# Designing a minibinder against a bacterial YbjN domain

A phenylalanine on a β-strand sits at the heart of this site on a bacterial YbjN domain-containing protein, among tyrosines, aliphatic side chains and scattered charges. The binder is a three-helix protein of 74 residues. All structures and binding outcomes here are computed, not measured.

Target: MGARETILESIAEHKLEFEEPIKNTIIVTLPGIKKLHTYCVLIIGQHSLSINAFVIRKPDQNQSQIHEWLLHKNINLYALSYAVNELGDIYLVGRLPLSSITSSELDRIFGAVLEYCDTTFNTLLEMGFADAIRREWAWRLSRGESMENLKAFAHLVEVER

Starting binder: SDEEYKKLMKKLMKKIKKLLEKAENDDISKEEKEELIKLINILKSIAYMMDDDEFSELFDLVRDFYIEVNIKFS

Predicted complex (target, then binder):
Amino acid sequence: MGARETILESIAEHKLEFEEPIKNTIIVTLPGIKKLHTYCVLIIGQHSLSINAFVIRKPDQNQSQIHEWLLHKNINLYALSYAVNELGDIYLVGRLPLSSITSSELDRIFGAVLEYCDTTFNTLLEMGFADAIRREWAWRLSRGESMENLKAFAHLVEVER
Amino acid sequence: SDEEYKKLMKKLMKKIKKLLEKAENDDISKEEKEELIKLINILKSIAYMMDDDEFSELFDLVRDFYIEVNIKFS
Repeated sequence: MGARETILESIAEHKLEFEEPIKNTIIVTLPGIKKLHTYCVLIIGQHSLSINAFVIRKPDQNQSQIHEWLLHKNINLYALSYAVNELGDIYLVGRLPLSSITSSELDRIFGAVLEYCDTTFNTLLEMGFADAIRREWAWRLSRGESMENLKAFAHLVEVER
Repeated sequence: SDEEYKKLMKKLMKKIKKLLEKAENDDISKEEKEELIKLINILKSIAYMMDDDEFSELFDLVRDFYIEVNIKFS
């Protein structure tokens, strides 16, 4: 069984939503708790499987501190790494030999992508977008809009005692 | 091929631009906001994998929606 067939079979076994807009380019939707969804892009090349998930855009603030934090996170990641491109956007990336691809390995990789993206998202927002979150909070208050999806960040706007 | 990826990225960008117009006109549903974020995520990933900077300015245009939608379940 070829690597492409193994990948598609694993996606089907886990009942994951996916698209294949170009042959061998597969977009898998992974449901998250803290991040709405994680979109994992797979490119099946001649010798390797390339894996990419966009995490968050270039942070507004604390870029150096975030980069150091991500480098520390990378020490213990399974098969994947956080990466920063030339524009400052943050991705989770991997590149694996096709010979290593099995159904159990794909299951492990999908779980890792989801876990890493979902568990770091709020911390990245707090470190990189605190001022933007404070502005959004103030704006919603001024208009009487729901604060429900911002309540995890309430500590950013509370007065310290 | 590179040409296929360029076509895909242009198609995604066209859809993103239409949804951004709806957002500017206060004519965008919750489902359309989620679609907008999905398309941006996919475009960013593909652009990264293709080492293509052509669409770099897109994300600045959606900054406020990015925060609003991506923290929905926090």

Each trial makes replacements in the incumbent, the best binder so far, and is compared with it.

## Trial 1: R63->M

Q: What does R63->M do in binder helix 3?

A: Predicted binding is about the same, so the incumbent stays. Methionine keeps arginine's packing on target R57 while removing a like-charge pairing. That relief alone apparently counts for little.

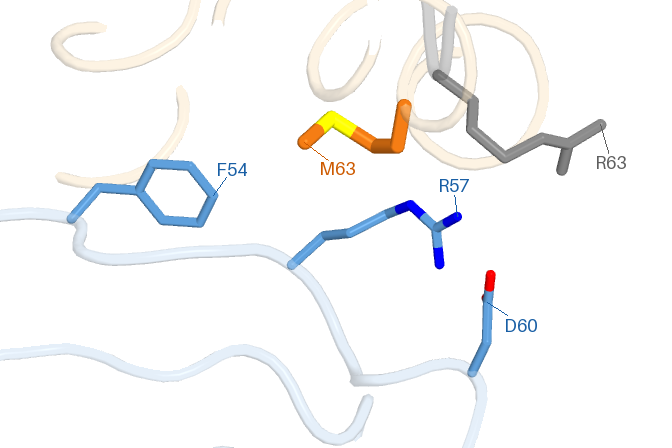
R63->M near target F54, R57 and D60, with the old side chain gray, the new one orange and target residues blue. Throughout, dashed lines are the polar contacts of just the one model drawn; the discussion ignores those that don't recur across predictions.

## Trial 2: E34->M

Q: How does E34->M fare in helix 2?

A: It is predicted to be harmless, without displacing the incumbent. Glutamate packs on target L36, whereas methionine only grazes target H37 and Y39, suggesting that the L36 contact is dispensable.

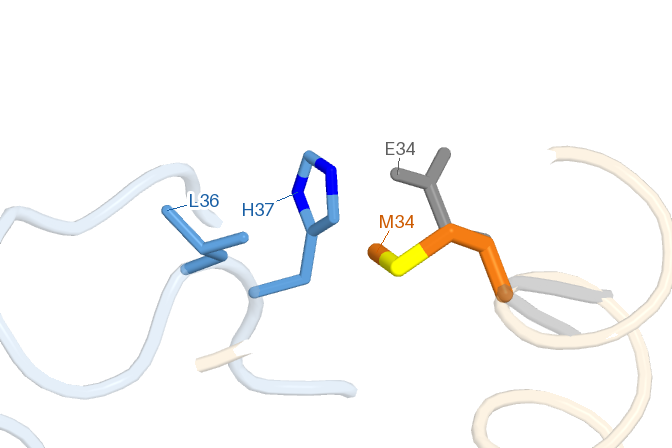
E34->M beside target L36 and H37.

## Trial 3: K72->H

Q: What follows from K72->H near the end of helix 3?

A: The modelled interface holds level, and the incumbent remains. Lysine skims target L36 and N149. Histidine gains a backbone hydrogen bond with N149, and binder E68 meets target E136, but these additions bring no evident benefit.

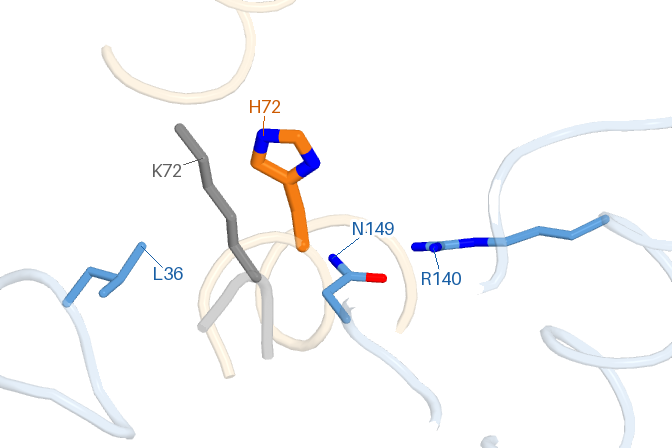
K72->H with target L36, R140 and N149.

## Trial 4: K38->N and F73->W

Q: What happens with K38->N in helix 2 and F73->W in helix 3?

A: Predicted binding is much weaker, and both are dropped. Asparagine hydrogen-bonds to target Y39 and still packs there, but lacks lysine's salt bridge to target E19. Tryptophan gives up phenylalanine's packing on target L36 and just brushes N149. Either loss could contribute.

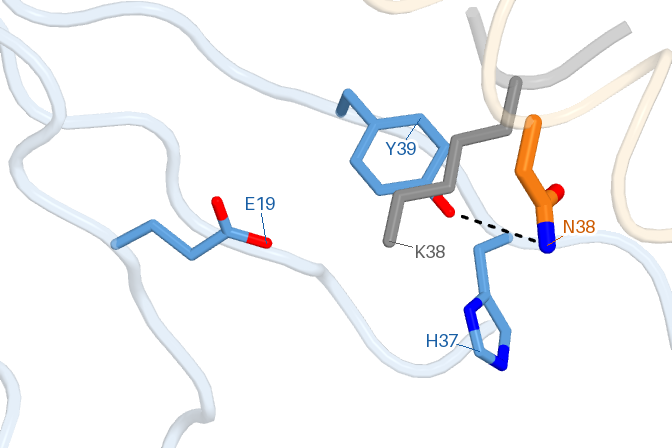
K38->N with target E19, H37 and Y39.

## Trial 5: L8->F and N70->A

Q: How does the binder take L8->F in helix 1 with N70->A in helix 3?

A: The modelled interface deteriorates sharply, so neither is kept. Phenylalanine retains leucine's contacts with target P21 and I22, and alanine packs on target F121, which asparagine hardly reaches. However, binder Y5 loses packing on target T25 and I43. The bulkier ring may shift helix 1, though this pair cannot isolate the cause.

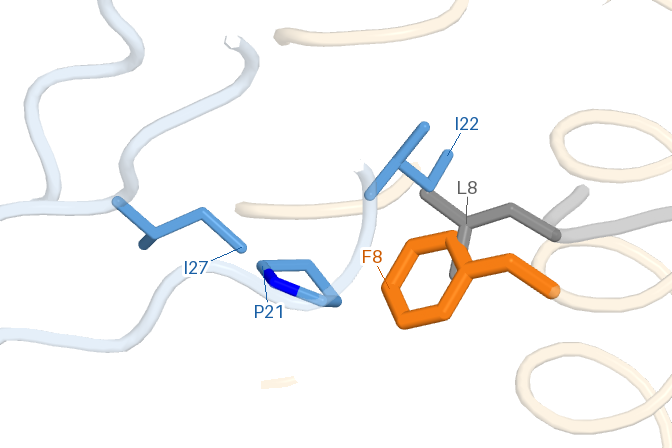
L8->F against target P21, I22 and I27.

## Trial 6: Y5->F and E34->D

Q: What comes of Y5->F in helix 1 and E34->D in helix 2?

A: The pair is predicted to be very harmful and is discarded. Without tyrosine's hydroxyl, position 5 loses its hydrogen bond to target T25, and its packing on I43 also goes. The shorter aspartate loses target L36. Since E34->M sheds that contact harmlessly, Y5->F is the likelier cause, although unproven.

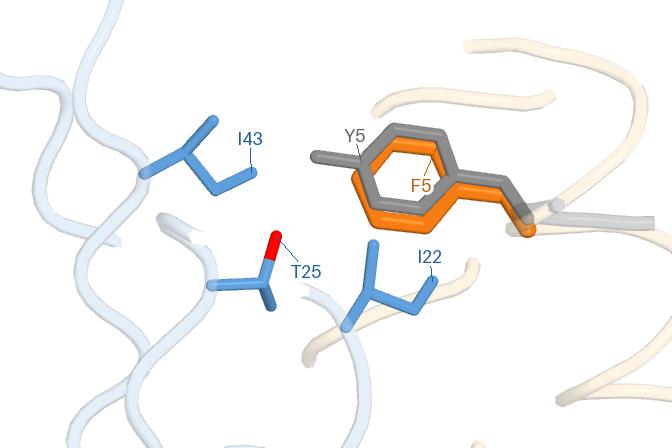
Y5->F among target I22, T25 and I43.

## Trial 7: S45->P

Q: What is the effect of S45->P in helix 2?

A: Predicted binding is weaker, and serine stays. It hydrogen-bonds to target N52 and the backbone of target F54; proline packs there but makes neither bond. Proline may also distort the helix, and binder Y5 loses its hold on target I22 and T25.

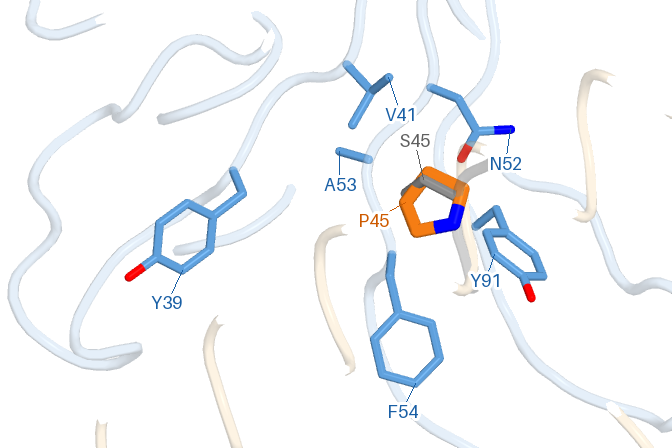
S45->P facing target Y39, V41, N52, A53, F54 and Y91.

## Trial 8: K38->L

Q: What does K38->L do in helix 2?

A: The modelled interface deteriorates greatly, so lysine is retained. Leucine still packs on target Y39 but cannot form the salt bridge to target E19, and binder Y5 slips off target I22 and T25. Both uncharged replacements at 38 appear in much poorer designs, suggesting that the positive charge helps seat the binder.

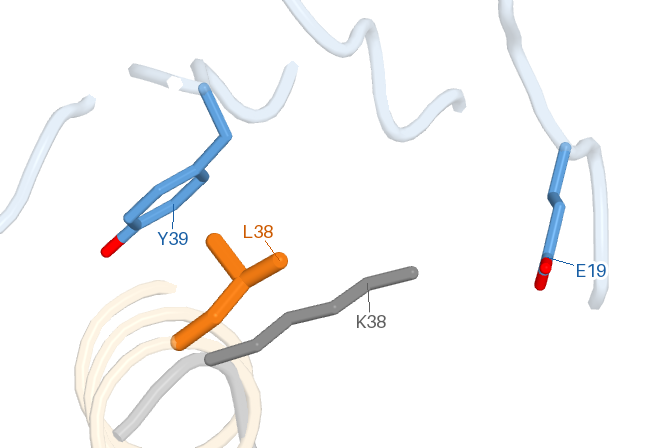
K38->L beside target E19 and Y39.

## Trial 9: K44->A

Q: How does K44->A fare in the same helix?

A: It is predicted to be harmless, leaving the incumbent in place. The salt bridge to target D89 disappears, while packing on target F54 and Y91 and a backbone hydrogen bond with Y91 survive. This salt bridge seems far less important than that of binder K38.

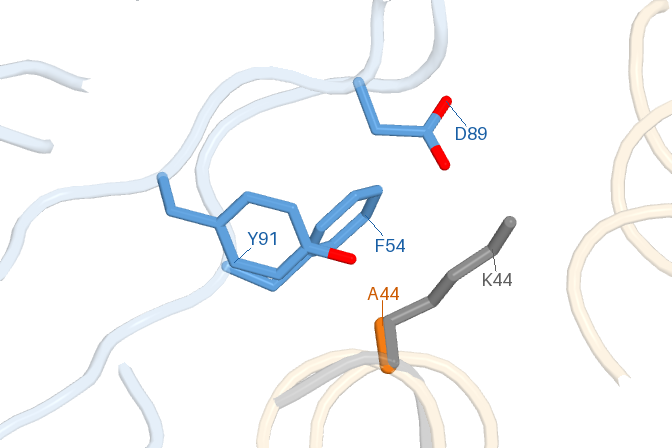
K44->A with target F54, D89 and Y91.

## Trial 10: V69->I

Q: What follows from V69->I in helix 3?

A: Predicted binding is essentially unchanged, and valine stays. Neither side chain touches the target consistently, so the extra carbon probably has nothing to pack against there.

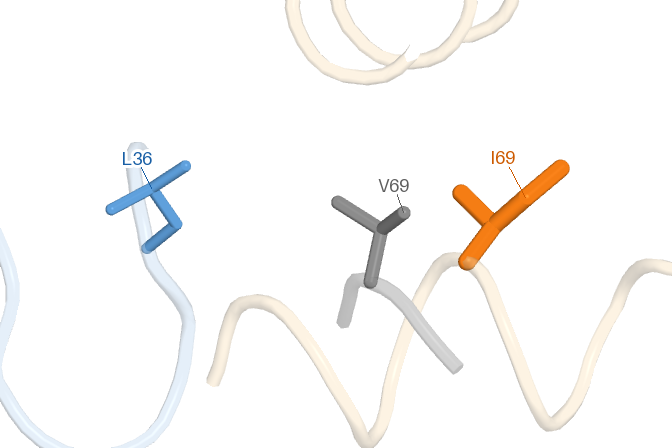
V69->I near target L36.

## Trial 11: I71->L

Q: What happens with I71->L in helix 3?

A: The modelled interface neither improves nor deteriorates, and the incumbent stands. Isoleucine packs on target N149 and L150. Leucine keeps L150, reaches target F153 and makes a backbone hydrogen bond with N149. Either hydrophobic shape seems to serve.

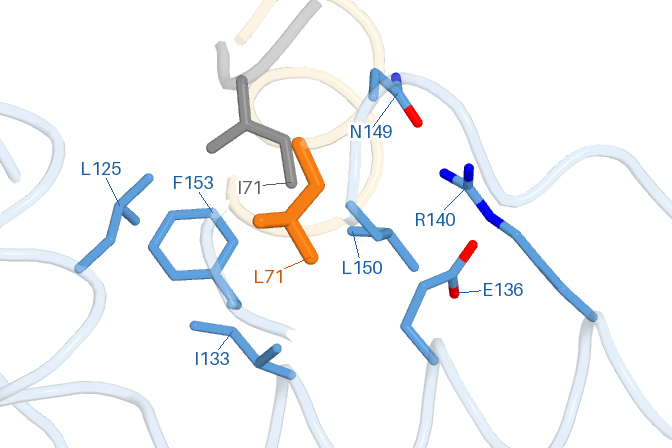
I71->L with target L125, I133, E136, R140, N149, L150 and F153.

## Trial 12: F59->K

Q: How does the binder take F59->K in helix 3?

A: It is predicted to be harmless but is not adopted. Phenylalanine packs on target F54 and R57, whereas lysine only grazes target L87, which binder S56 stops touching. The contacts do not explain why these losses cost so little.

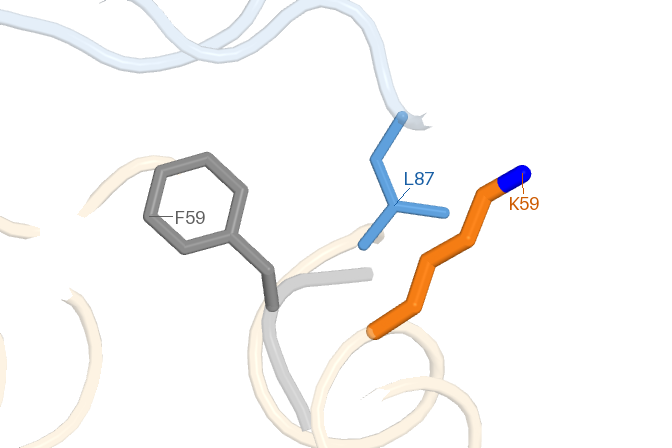
F59->K near target L87, with the old binder overlaid on the new pose.

## Trial 13: R63->D and N70->V

Q: What comes of R63->D and N70->V, both in helix 3?

A: Predicted binding is stronger, and this design becomes the incumbent. Aspartate replaces a like charge beside target R57 with an opposite one and gains a backbone hydrogen bond there, though it lies near the acidic target D89. Valine packs on target F121 and L125, a hydrophobic patch that the polar asparagine scarcely uses.

Binder I67 also reaches target I56, while binder I71 trades target L150 for A132 and E136. Helix 3 appears to settle differently, but neither replacement can be credited alone.

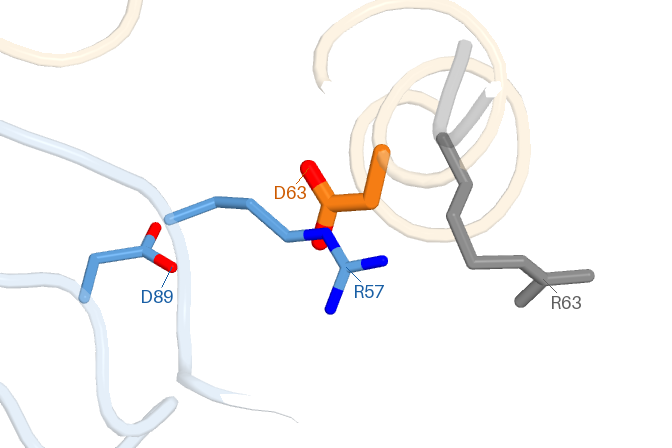
R63->D with target R57 and D89, the old binder overlaid on the new pose.

## Trial 14: N41->E

Q: What is the effect of N41->E in helix 2?

A: The modelled interface improves, making this the new incumbent. Glutamate preserves asparagine's packing on target Y39 and F54 and adds a salt bridge to target K35. Its extra reach and negative charge plausibly explain the gain. Binder I42 also picks up target Y39.

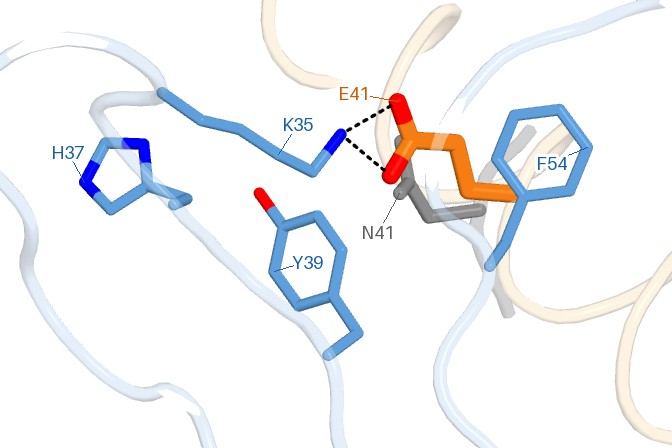
N41->E among target K35, H37, Y39 and F54.

## Trial 15: K17->I and F59->I

Q: What happens with K17->I in helix 1 and F59->I in helix 3?

A: Together they are predicted to be harmful and are dropped. Position 17 has no lasting target contact either way. In this incumbent F59 only skims target L87, as does isoleucine. Binder S56 loses L87, but that also happens harmlessly with F59->K, so the contacts leave the decline unexplained.

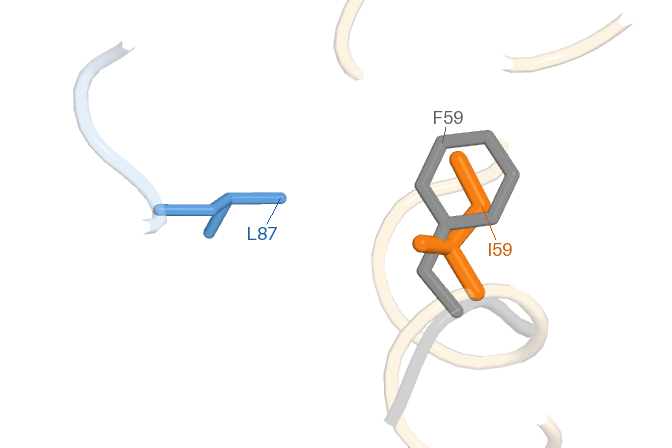
F59->I beside target L87.

## Trial 16: Y48->F and S56->D

Q: How do Y48->F in helix 2 and S56->D in helix 3 fare?

A: Predicted binding is about the same, so the incumbent remains. Phenylalanine keeps tyrosine's packing on target N85 and Y91 but loses V93. Aspartate, like serine, rests on target L87. The hydroxyl at 48 seems optional, at least in this pairing.

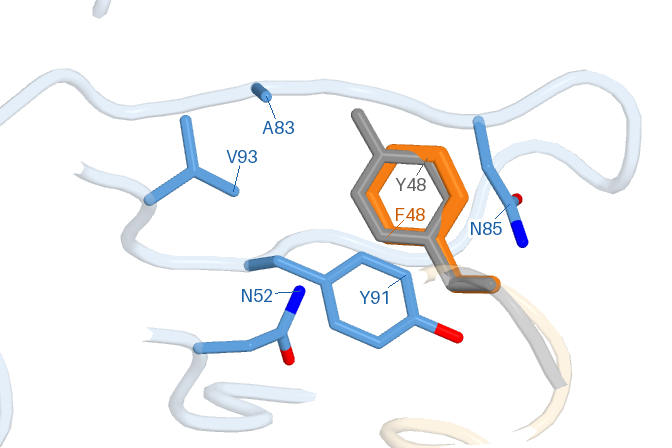
Y48->F with target N52, A83, N85, Y91 and V93.

## Trial 17: I42->V and F59->I

Q: What follows from I42->V in helix 2 with F59->I in helix 3?

A: The modelled interface deteriorates, and neither is kept. Valine still touches target I27 and Y39, though perhaps less snugly than isoleucine. Position 59 again just grazes target L87, and binder S56 loses it. F59->I is common to two declines, which makes it suspect, but it is never tested alone.

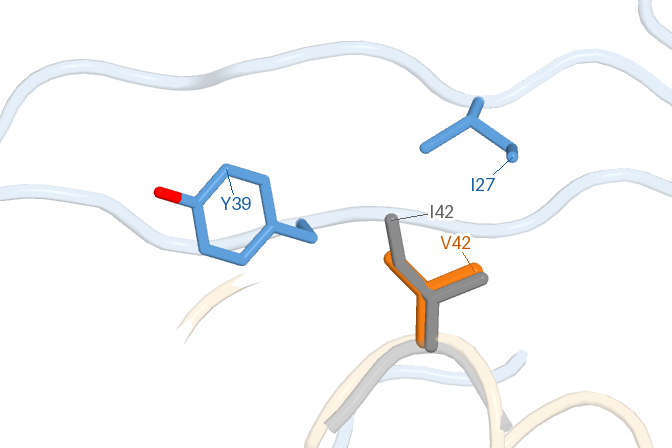
I42->V against target I27 and Y39.

## The final design

The best design is that of trial 14, carrying N41->E, R63->D and N70->V. Its predicted binding is much stronger than the starting binder's, and its interface is modelled with confidence.

Final binder: SDEEYKKLMKKLMKKIKKLLEKAENDDISKEEKEELIKLIEILKSIAYMMDDDEFSELFDLVDDFYIEVVIKFS

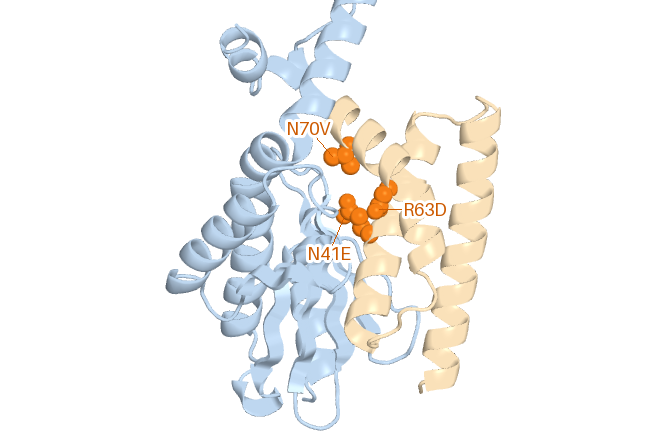
The final complex, with the target pale blue, the binder pale orange and side chains that differ from the start as orange spheres.

## What this target wants

Along binder helix 2, the predictions favor lysine at 38 for target E19, glutamate at 41 for target K35, and serine at 45 for hydrogen bonds to target N52 and the F54 backbone. Around these, binder I42, M49 and an aromatic ring at 48 cover the target's strands.

In helix 1, the favored design retains Y5, hydrogen-bonded to target T25, and L8 against target P21 and I22. In helix 3, the predictions favor aspartate at 63 by target R57 together with valine at 70 by target F121, while binder Y66, I67 and I71 add packing.

Binder positions 34, 44, 69 and 72 tolerate the single replacements tried. The predictions argue against losing the charge at 38 or placing proline at 45. Less certainly, because they come only in pairs, they also disfavor phenylalanine at 5 or 8 and isoleucine at 59.